Side-chain changes in a minibinder against a DUF3293 protein

Our starting design is a 63-residue minibinder that lays its N-terminal loop and its first and second helices against a DUF3293 domain-containing protein from Thermithiobacillus.

The target sequence: MPELSPELLSAYFQSRYAVQCAEGPACFRIGDEILPPCLRRPFALITAWNPRSQPLDREANDARQRLLLEQLAARGWSHLPARGEGRDGWREESAAVFGLRLDEALELARVFGQHAIVWGDGARAWLYLSSGERVEQGTCSESGQ

The starting binder: GFVPVESRRAYVRLRKRGLQVLEEKGGPPTPEEIRRVNDMAQDLLGRYPEAEARAILERILSQ

Predicted complex (target, then binder):
Amino acid sequence: MPELSPELLSAYFQSRYAVQCAEGPACFRIGDEILPPCLRRPFALITAWNPRSQPLDREANDARQRLLLEQLAARGWSHLPARGEGRDGWREESAAVFGLRLDEALELARVFGQHAIVWGDGARAWLYLSSGERVEQGTCSESGQ
Amino acid sequence: GFVPVESRRAYVRLRKRGLQVLEEKGGPPTPEEIRRVNDMAQDLLGRYPEAEARAILERILSQ
Repeated sequence: MPELSPELLSAYFQSRYAVQCAEGPACFRIGDEILPPCLRRPFALITAWNPRSQPLDREANDARQRLLLEQLAARGWSHLPARGEGRDGWREESAAVFGLRLDEALELARVFGQHAIVWGDGARAWLYLSSGERVEQGTCSESGQ
Repeated sequence: GFVPVESRRAYVRLRKRGLQVLEEKGGPPTPEEIRRVNDMAQDLLGRYPEAEARAILERILSQ
């Protein structure tokens, strides 16, 4: 399985995420200790865009996102529209998904070729690799870069 | 998911060039024009190598 490069991991941690909650856009970054009220419950932020970190055009990405939403509906998982935006302005549409367990979210990510997801545990938002490993921002060892 | 840094750097170069083309035509672009250029640059890099995407972007915005 390809692993995420340090640069790609950094892109996730530097990104801002927005979820269209009933009371308006709810914004956060991975690692925030205080989440917007509508996100203070378990959720996964999942996209179907750019599978395996390969850019697709807008039409292809939107078609994949529709397939993801169909899977959510088939499983009865509620969701809200969401988006991630890098510091450079790069944007990806996504979904904030509720009512699923972490293992279900990771399986869904693998189905859609995603290397990582954002998982909110009700208190904080975490980056999880599709393998199940949680990635800590700022964790460093002498040889682990 | 997010894409490699090389693709992100190409995107930054394209959006800067697109905004420059608009500014040369009609002065500082509006927020809506900036968003359009950014979206176009991202879309084109999903279809074409950087050099080709740049040429297409320039042609469209110069019209």

The binder's loop runs past the target's Tyr12, Trp49 and Ser53. Its first helix faces the target's Asp88 and Trp90, and its second reaches from Trp90 toward Asp57 and Arg58. Every structure here, and every gain, loss or tie, is a computational estimate rather than a measurement.

Each step makes one mutation in the parent, the best design so far. The mutated residue is always the binder's, and the partners it touches are the target's.

Step 1. We begin with phenylalanine 2 to tyrosine. Phe2 rests against Leu8, Ala11 and Tyr12, and its backbone hydrogen-bonds to Ser53. Seemingly, the variant's predicted affinity is about the same as the parent's, so the parent stays. Tyr2 picks up Leu4, His115 and a backbone hydrogen bond to Tyr12, but gives up Ala11 and Ser53. The gains and losses probably cancel.

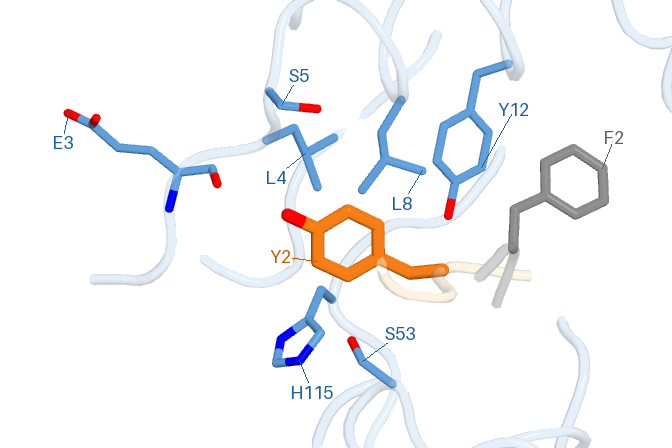
Phenylalanine 2 to tyrosine, with the old side chain in gray, the new one in orange, and target residues including Leu4, Leu8, Tyr12 and His115 in blue. Dashes in these pictures mark polar contacts in a single prediction; some don't hold up in repeat predictions, and the text doesn't count them.

Step 2. Now take phenylalanine 2 to methionine, replacing the same ring beside Leu8, Ala11 and Tyr12. Taken alone, this variant may well bind more tightly, the prediction says, and it becomes the parent. Met2 keeps that packing and the Ser53 bond while adding a backbone hydrogen bond to Tyr12. A flexible hydrophobic chain may let the loop gain this bond without the sacrifices tyrosine makes.

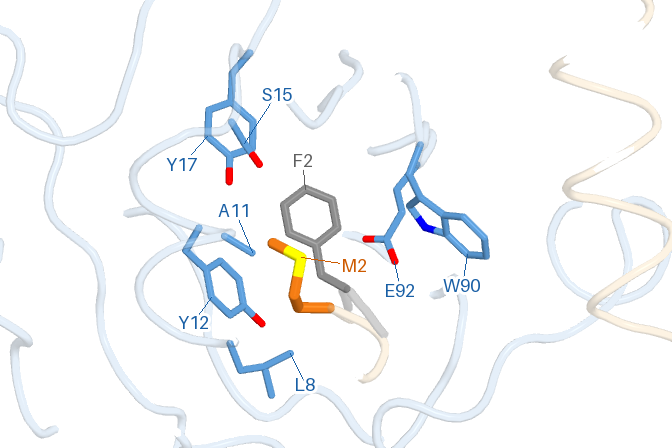
Phenylalanine 2 to methionine, near the target's Leu8, Ala11 and Tyr12.

Step 3. Consider valine 3 to tyrosine, where Val3 nestles among Asn50, Pro55 and Trp90. Relative to the parent, predicted affinity is sharply lowered. Tyr3 keeps Trp90 but swings toward Ala11 and Gly86, hydrogen-bonding to the Gly86 and Trp90 backbones. The binder's Met2 loses its hold on Ala11 and Ser53. The ring seems too big for valine's place, and its new bonds do not compensate.

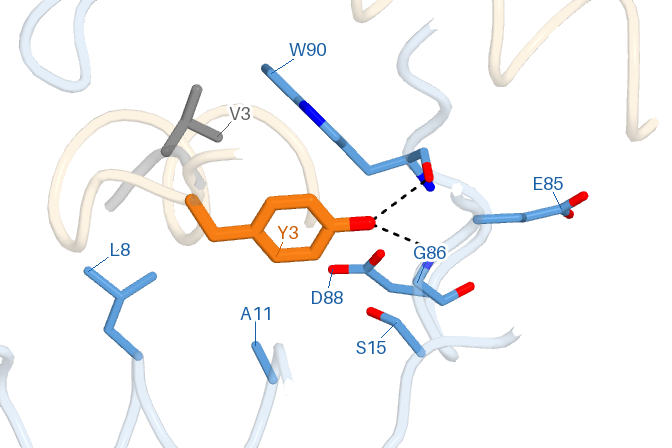
Valine 3 to tyrosine, with the target's Ala11, Gly86 and Trp90.

Step 4. In the first helix we try arginine 15 to lysine. Arg15 donates a hydrogen bond to the backbone of Asp88. With lysine, the binder is expected to bind about as tightly, and we keep the parent. Lys15 makes the same bond, so either long, positive donor appears to serve.

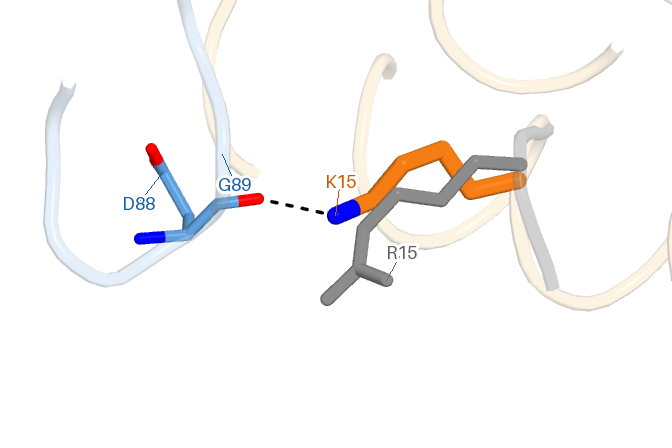
Arginine 15 to lysine, beside the target's Asp88 and Gly89.

Step 5. Next is valine 3 to methionine, again at the residue touching Asn50, Pro55 and Trp90. What this produces, in the model, is weaker binding. Met3 retains only Trp90, and the binder's Arg8 slips off that ring, although its Arg35 gains a bond to the Gly89 backbone. Being hydrophobic is apparently not enough; valine's compact shape seems to matter.

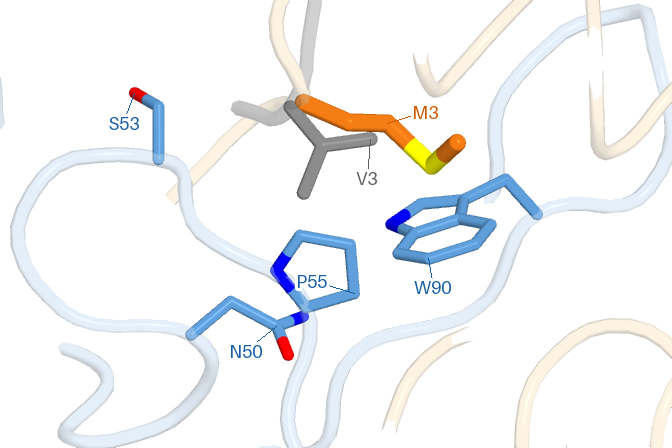
Valine 3 to methionine, among the target's Asn50, Ser53, Pro55 and Trp90.

Step 6. In the second helix we make arginine 47 to asparagine. In this parent, Arg47 lies against Asp57 and forms a salt bridge with it. As for this variant, it is predicted to bind more loosely. Asn47 still touches Asp57 and hydrogen-bonds to it, but a short, neutral amide is probably a poorer partner for a carboxylate than a long, positive side chain.

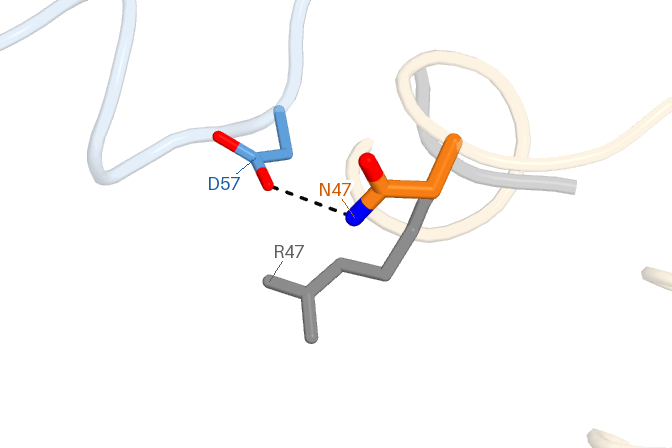
Arginine 47 to asparagine, facing the target's Asp57.

Step 7. Back in the loop, we have proline 4 to asparagine. Pro4 simply leans on Ser53. Seemingly, the variant's computed affinity is higher than the parent's, and we carry it forward alongside Met2. Asn4 hydrogen-bonds to the Ser53 backbone through both its main chain and its side chain. Proline has no backbone NH to donate, which likely explains part of the gain. The binder's Val3, Ser7 and Arg8 also settle against the target's Ser53, Pro55 and Asp88, respectively.

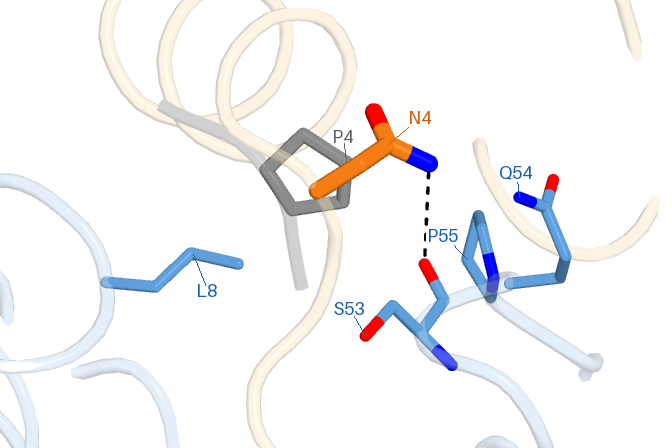
Proline 4 to asparagine, with the target's Ser53, Gln54 and Pro55.

Step 8. We turn to arginine 8 to isoleucine. Arg8 lies along Asp88 and Trp90 and makes a salt bridge with Asp88. Taken alone, the variant may well bind less tightly than the parent, by this estimate. Ile8 touches only Trp90, and the binder's Tyr11 loses its bond to the Trp90 backbone. Arginine probably suits this spot because it can both cover the ring and pair with the acid.

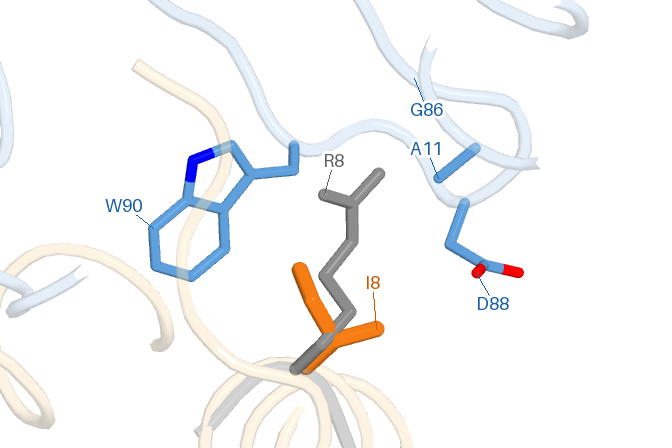
Arginine 8 to isoleucine, near the target's Asp88 and Trp90.

Step 9. Consider arginine 47 to phenylalanine, at the salt bridge with Asp57. Relative to the parent, modelled affinity is greatly lowered. Phe47 still meets Asp57 but offers neither a charge nor a hydrogen bond donor. Shielding a carboxylate from water with a nonpolar ring is costly, which may be why this fares worse than asparagine did.

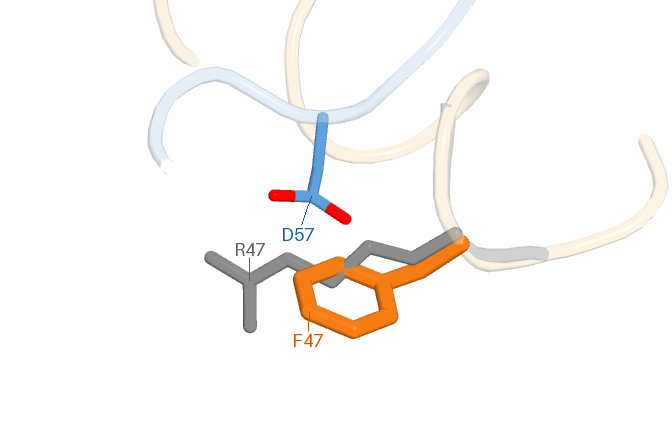
Arginine 47 to phenylalanine, next to the target's Asp57.

Step 10. Now comes valine 3 to phenylalanine. In this parent, Val3 touches Asn50, Ser53, Pro55 and Trp90. With phenylalanine, the binder is expected to bind less tightly. Phe3 keeps all of these except Ser53, but the binder's Arg8 no longer packs against Asp88 or Trp90, despite small additions elsewhere. As with tyrosine and methionine, a larger side chain here seems to disturb its neighbors.

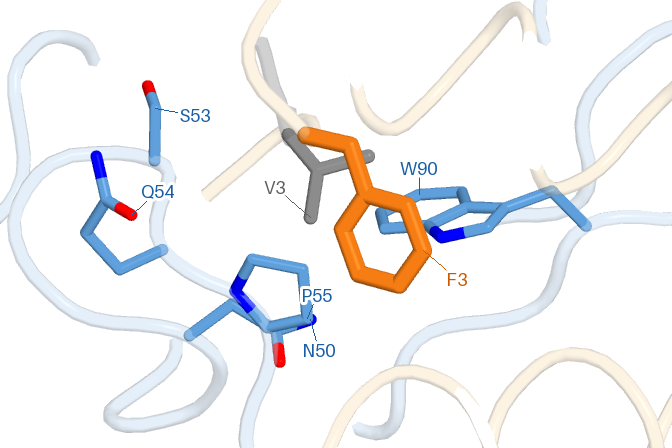
Valine 3 to phenylalanine, with the target's Asn50, Ser53, Pro55 and Trp90.

Step 11. We try arginine 47 to lysine, once more at the residue paired with Asp57. What this produces is essentially unaltered predicted binding, and the parent stands. Lys47 lies against Asp57 without a steady salt bridge. Set beside asparagine and phenylalanine, this suggests that a long, positive side chain near the acid matters more than the exact pairing.

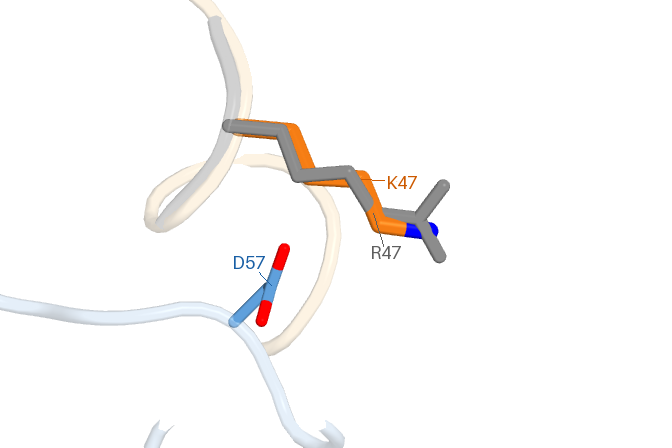
Arginine 47 to lysine, opposite the target's Asp57.

Step 12. Take arginine 8 to valine, replacing the side chain that spans Asp88 and Trp90. As for this mutation, the model has it binding more loosely. Val8 makes no lasting contact with the target, and the binder's Arg35 loses its salt bridge to Glu85 and its bond to the Gly89 backbone. Like isoleucine, valine presumably lacks the reach and charge that Asp88 calls for.

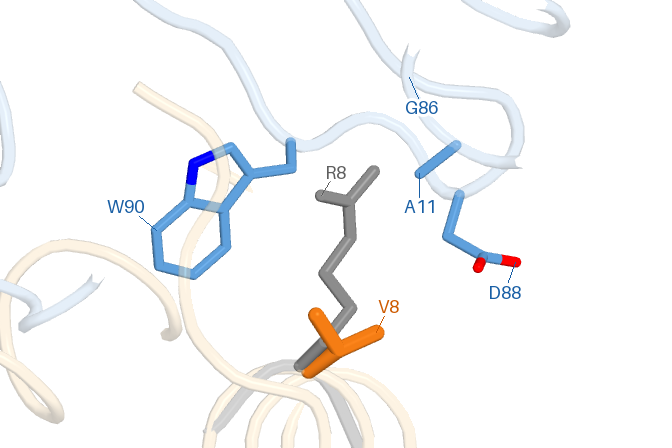
Arginine 8 to valine, shown with the target's Asp88 and Trp90.

Step 13. One position along is arginine 9 to lysine. In the parent, Arg9 forms a salt bridge with Glu7. Seemingly, the variant's predicted affinity matches the parent's, and we leave Arg9 in place. Lys9 has no persistent target contact, so that bridge may contribute little, or the retained positive charge may be sufficient.

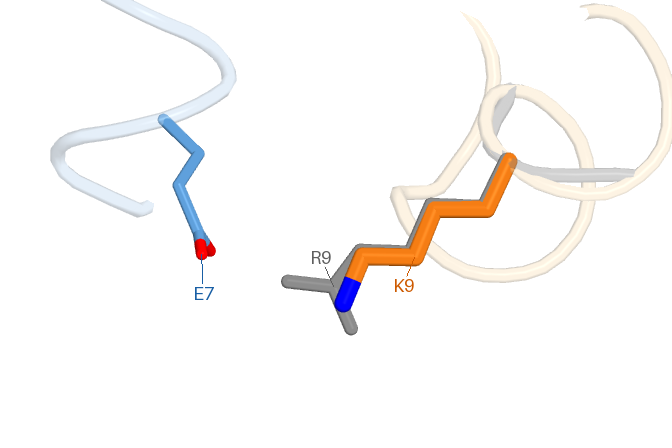
Arginine 9 to lysine, near the target's Glu7.

Step 14. Next we make glutamine 42 to isoleucine. Gln42 rests on Trp90 and hydrogen-bonds to the backbone of Arg91. Taken alone, the variant may well bind less tightly than the parent, according to the calculation. Ile42 keeps the Trp90 contact but cannot make the hydrogen bond, which probably leaves a polar backbone group without its partner.

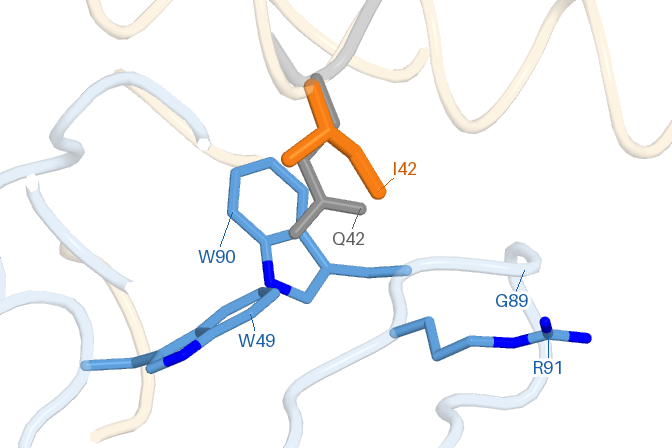
Glutamine 42 to isoleucine, beside the target's Trp90 and Arg91.

Step 15. Consider leucine 45 to phenylalanine, where Leu45 only grazes Pro55. Relative to the parent, computed affinity is lowered by a wide margin. Phe45 now packs against Pro55, while the binder's Tyr11 loses its bond to the Trp90 backbone. The ring may crowd the interface, though these contacts hardly explain so large a drop.

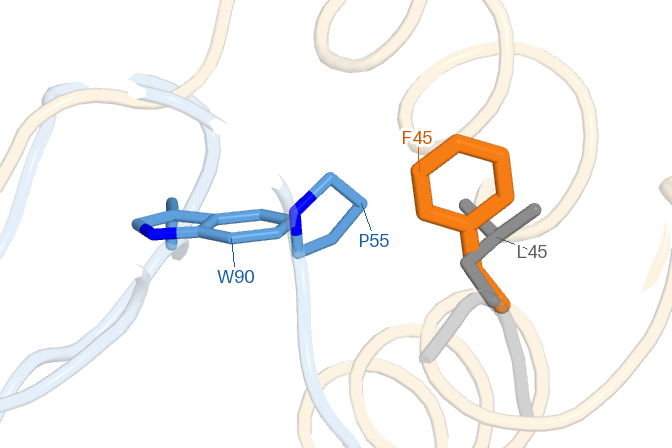
Leucine 45 to phenylalanine, with the target's Pro55 and Trp90.

Step 16. We move to aspartate 43 to serine. Asp43 hydrogen-bonds to the backbone of Arg58 and sits close to the like charge of Asp57. With serine, the binder is expected to bind about as tightly, so the parent is retained. Ser43 preserves the bond and removes the charge. The repulsion may be mild, or relieving it may be offset by a weaker hydrogen bond.

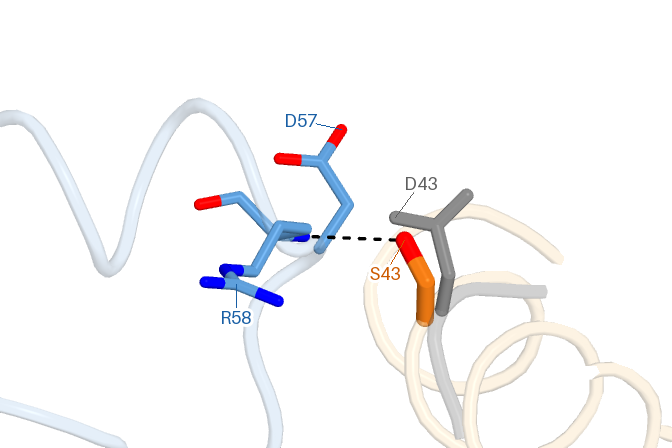
Aspartate 43 to serine, near the target's Asp57 and Arg58.

Step 17. Now we look at tyrosine 11 to isoleucine. In this parent, Tyr11 packs against Asp88 and Trp90 and hydrogen-bonds to their backbones. What the mutation produces is weaker predicted binding. Ile11 keeps only the Trp90 packing, and other contacts shuffle, some gained and some lost. Tyrosine likely earns its place by pairing a broad ring with a hydroxyl that reaches the target's main chain.

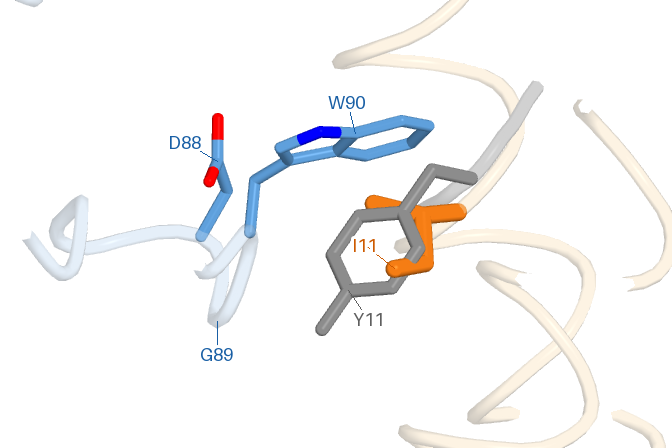
Tyrosine 11 to isoleucine, with the target's Asp88, Gly89 and Trp90.

Step 18. Here the mutation is glycine 46 to glutamate. Gly46 just brushes Pro55, Leu56 and Asp57. As for this variant, it is predicted to bind far more loosely. Glu46 makes only glancing contacts with Trp49, Leu56, Asp57, Arg58 and Trp90. The binder's Asp39 gains a salt bridge to Arg91, but its Val3 leaves Ser53 and its Arg8 loses packing on Asp88 and Trp90. Glycine probably lets the helix approach closely, whereas glutamate brings bulk and a negative charge next to Asp57.

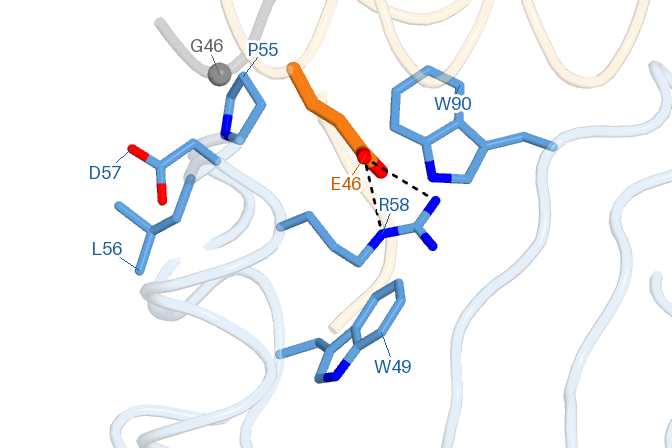
Glycine 46 to glutamate, among the target's Trp49, Pro55, Leu56, Asp57, Arg58 and Trp90.

The best design overall carries phenylalanine 2 to methionine and proline 4 to asparagine, and it is predicted to bind much more tightly than the starting design.

Its sequence: GMVNVESRRAYVRLRKRGLQVLEEKGGPPTPEEIRRVNDMAQDLLGRYPEAEARAILERILSQ

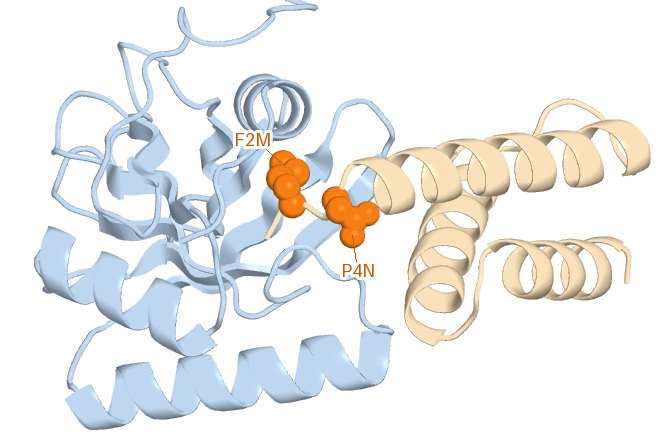
The final complex, with the target in pale blue, the binder in pale orange, and the changed side chains, Met2 and Asn4, as orange spheres.

So what does this target want? In the binder's loop, the predictions favor backbone hydrogen bonds supported by well-fitting side chains. That means a flexible, hydrophobic methionine at position 2 against the target's Ala11 and Tyr12, a compact valine at 3 by its Pro55 and Trp90, and asparagine at 4 to bond with its Ser53.

Around the target's Asp88, Trp90 and Arg91, they favor side chains that both pack and make polar bonds: the binder's Arg8, Tyr11 and Gln42. Opposite the target's Asp57, position 47 does best with a long, positive residue, either arginine or lysine. There is some latitude at binder positions 9 and 15, which accept lysine, and at 43, which accepts serine.

The predictions argue against larger side chains at binder position 3, an aromatic ring at 45, glutamate in place of the close-fitting Gly46, and purely hydrophobic replacements at 8, 11, 42 and 47.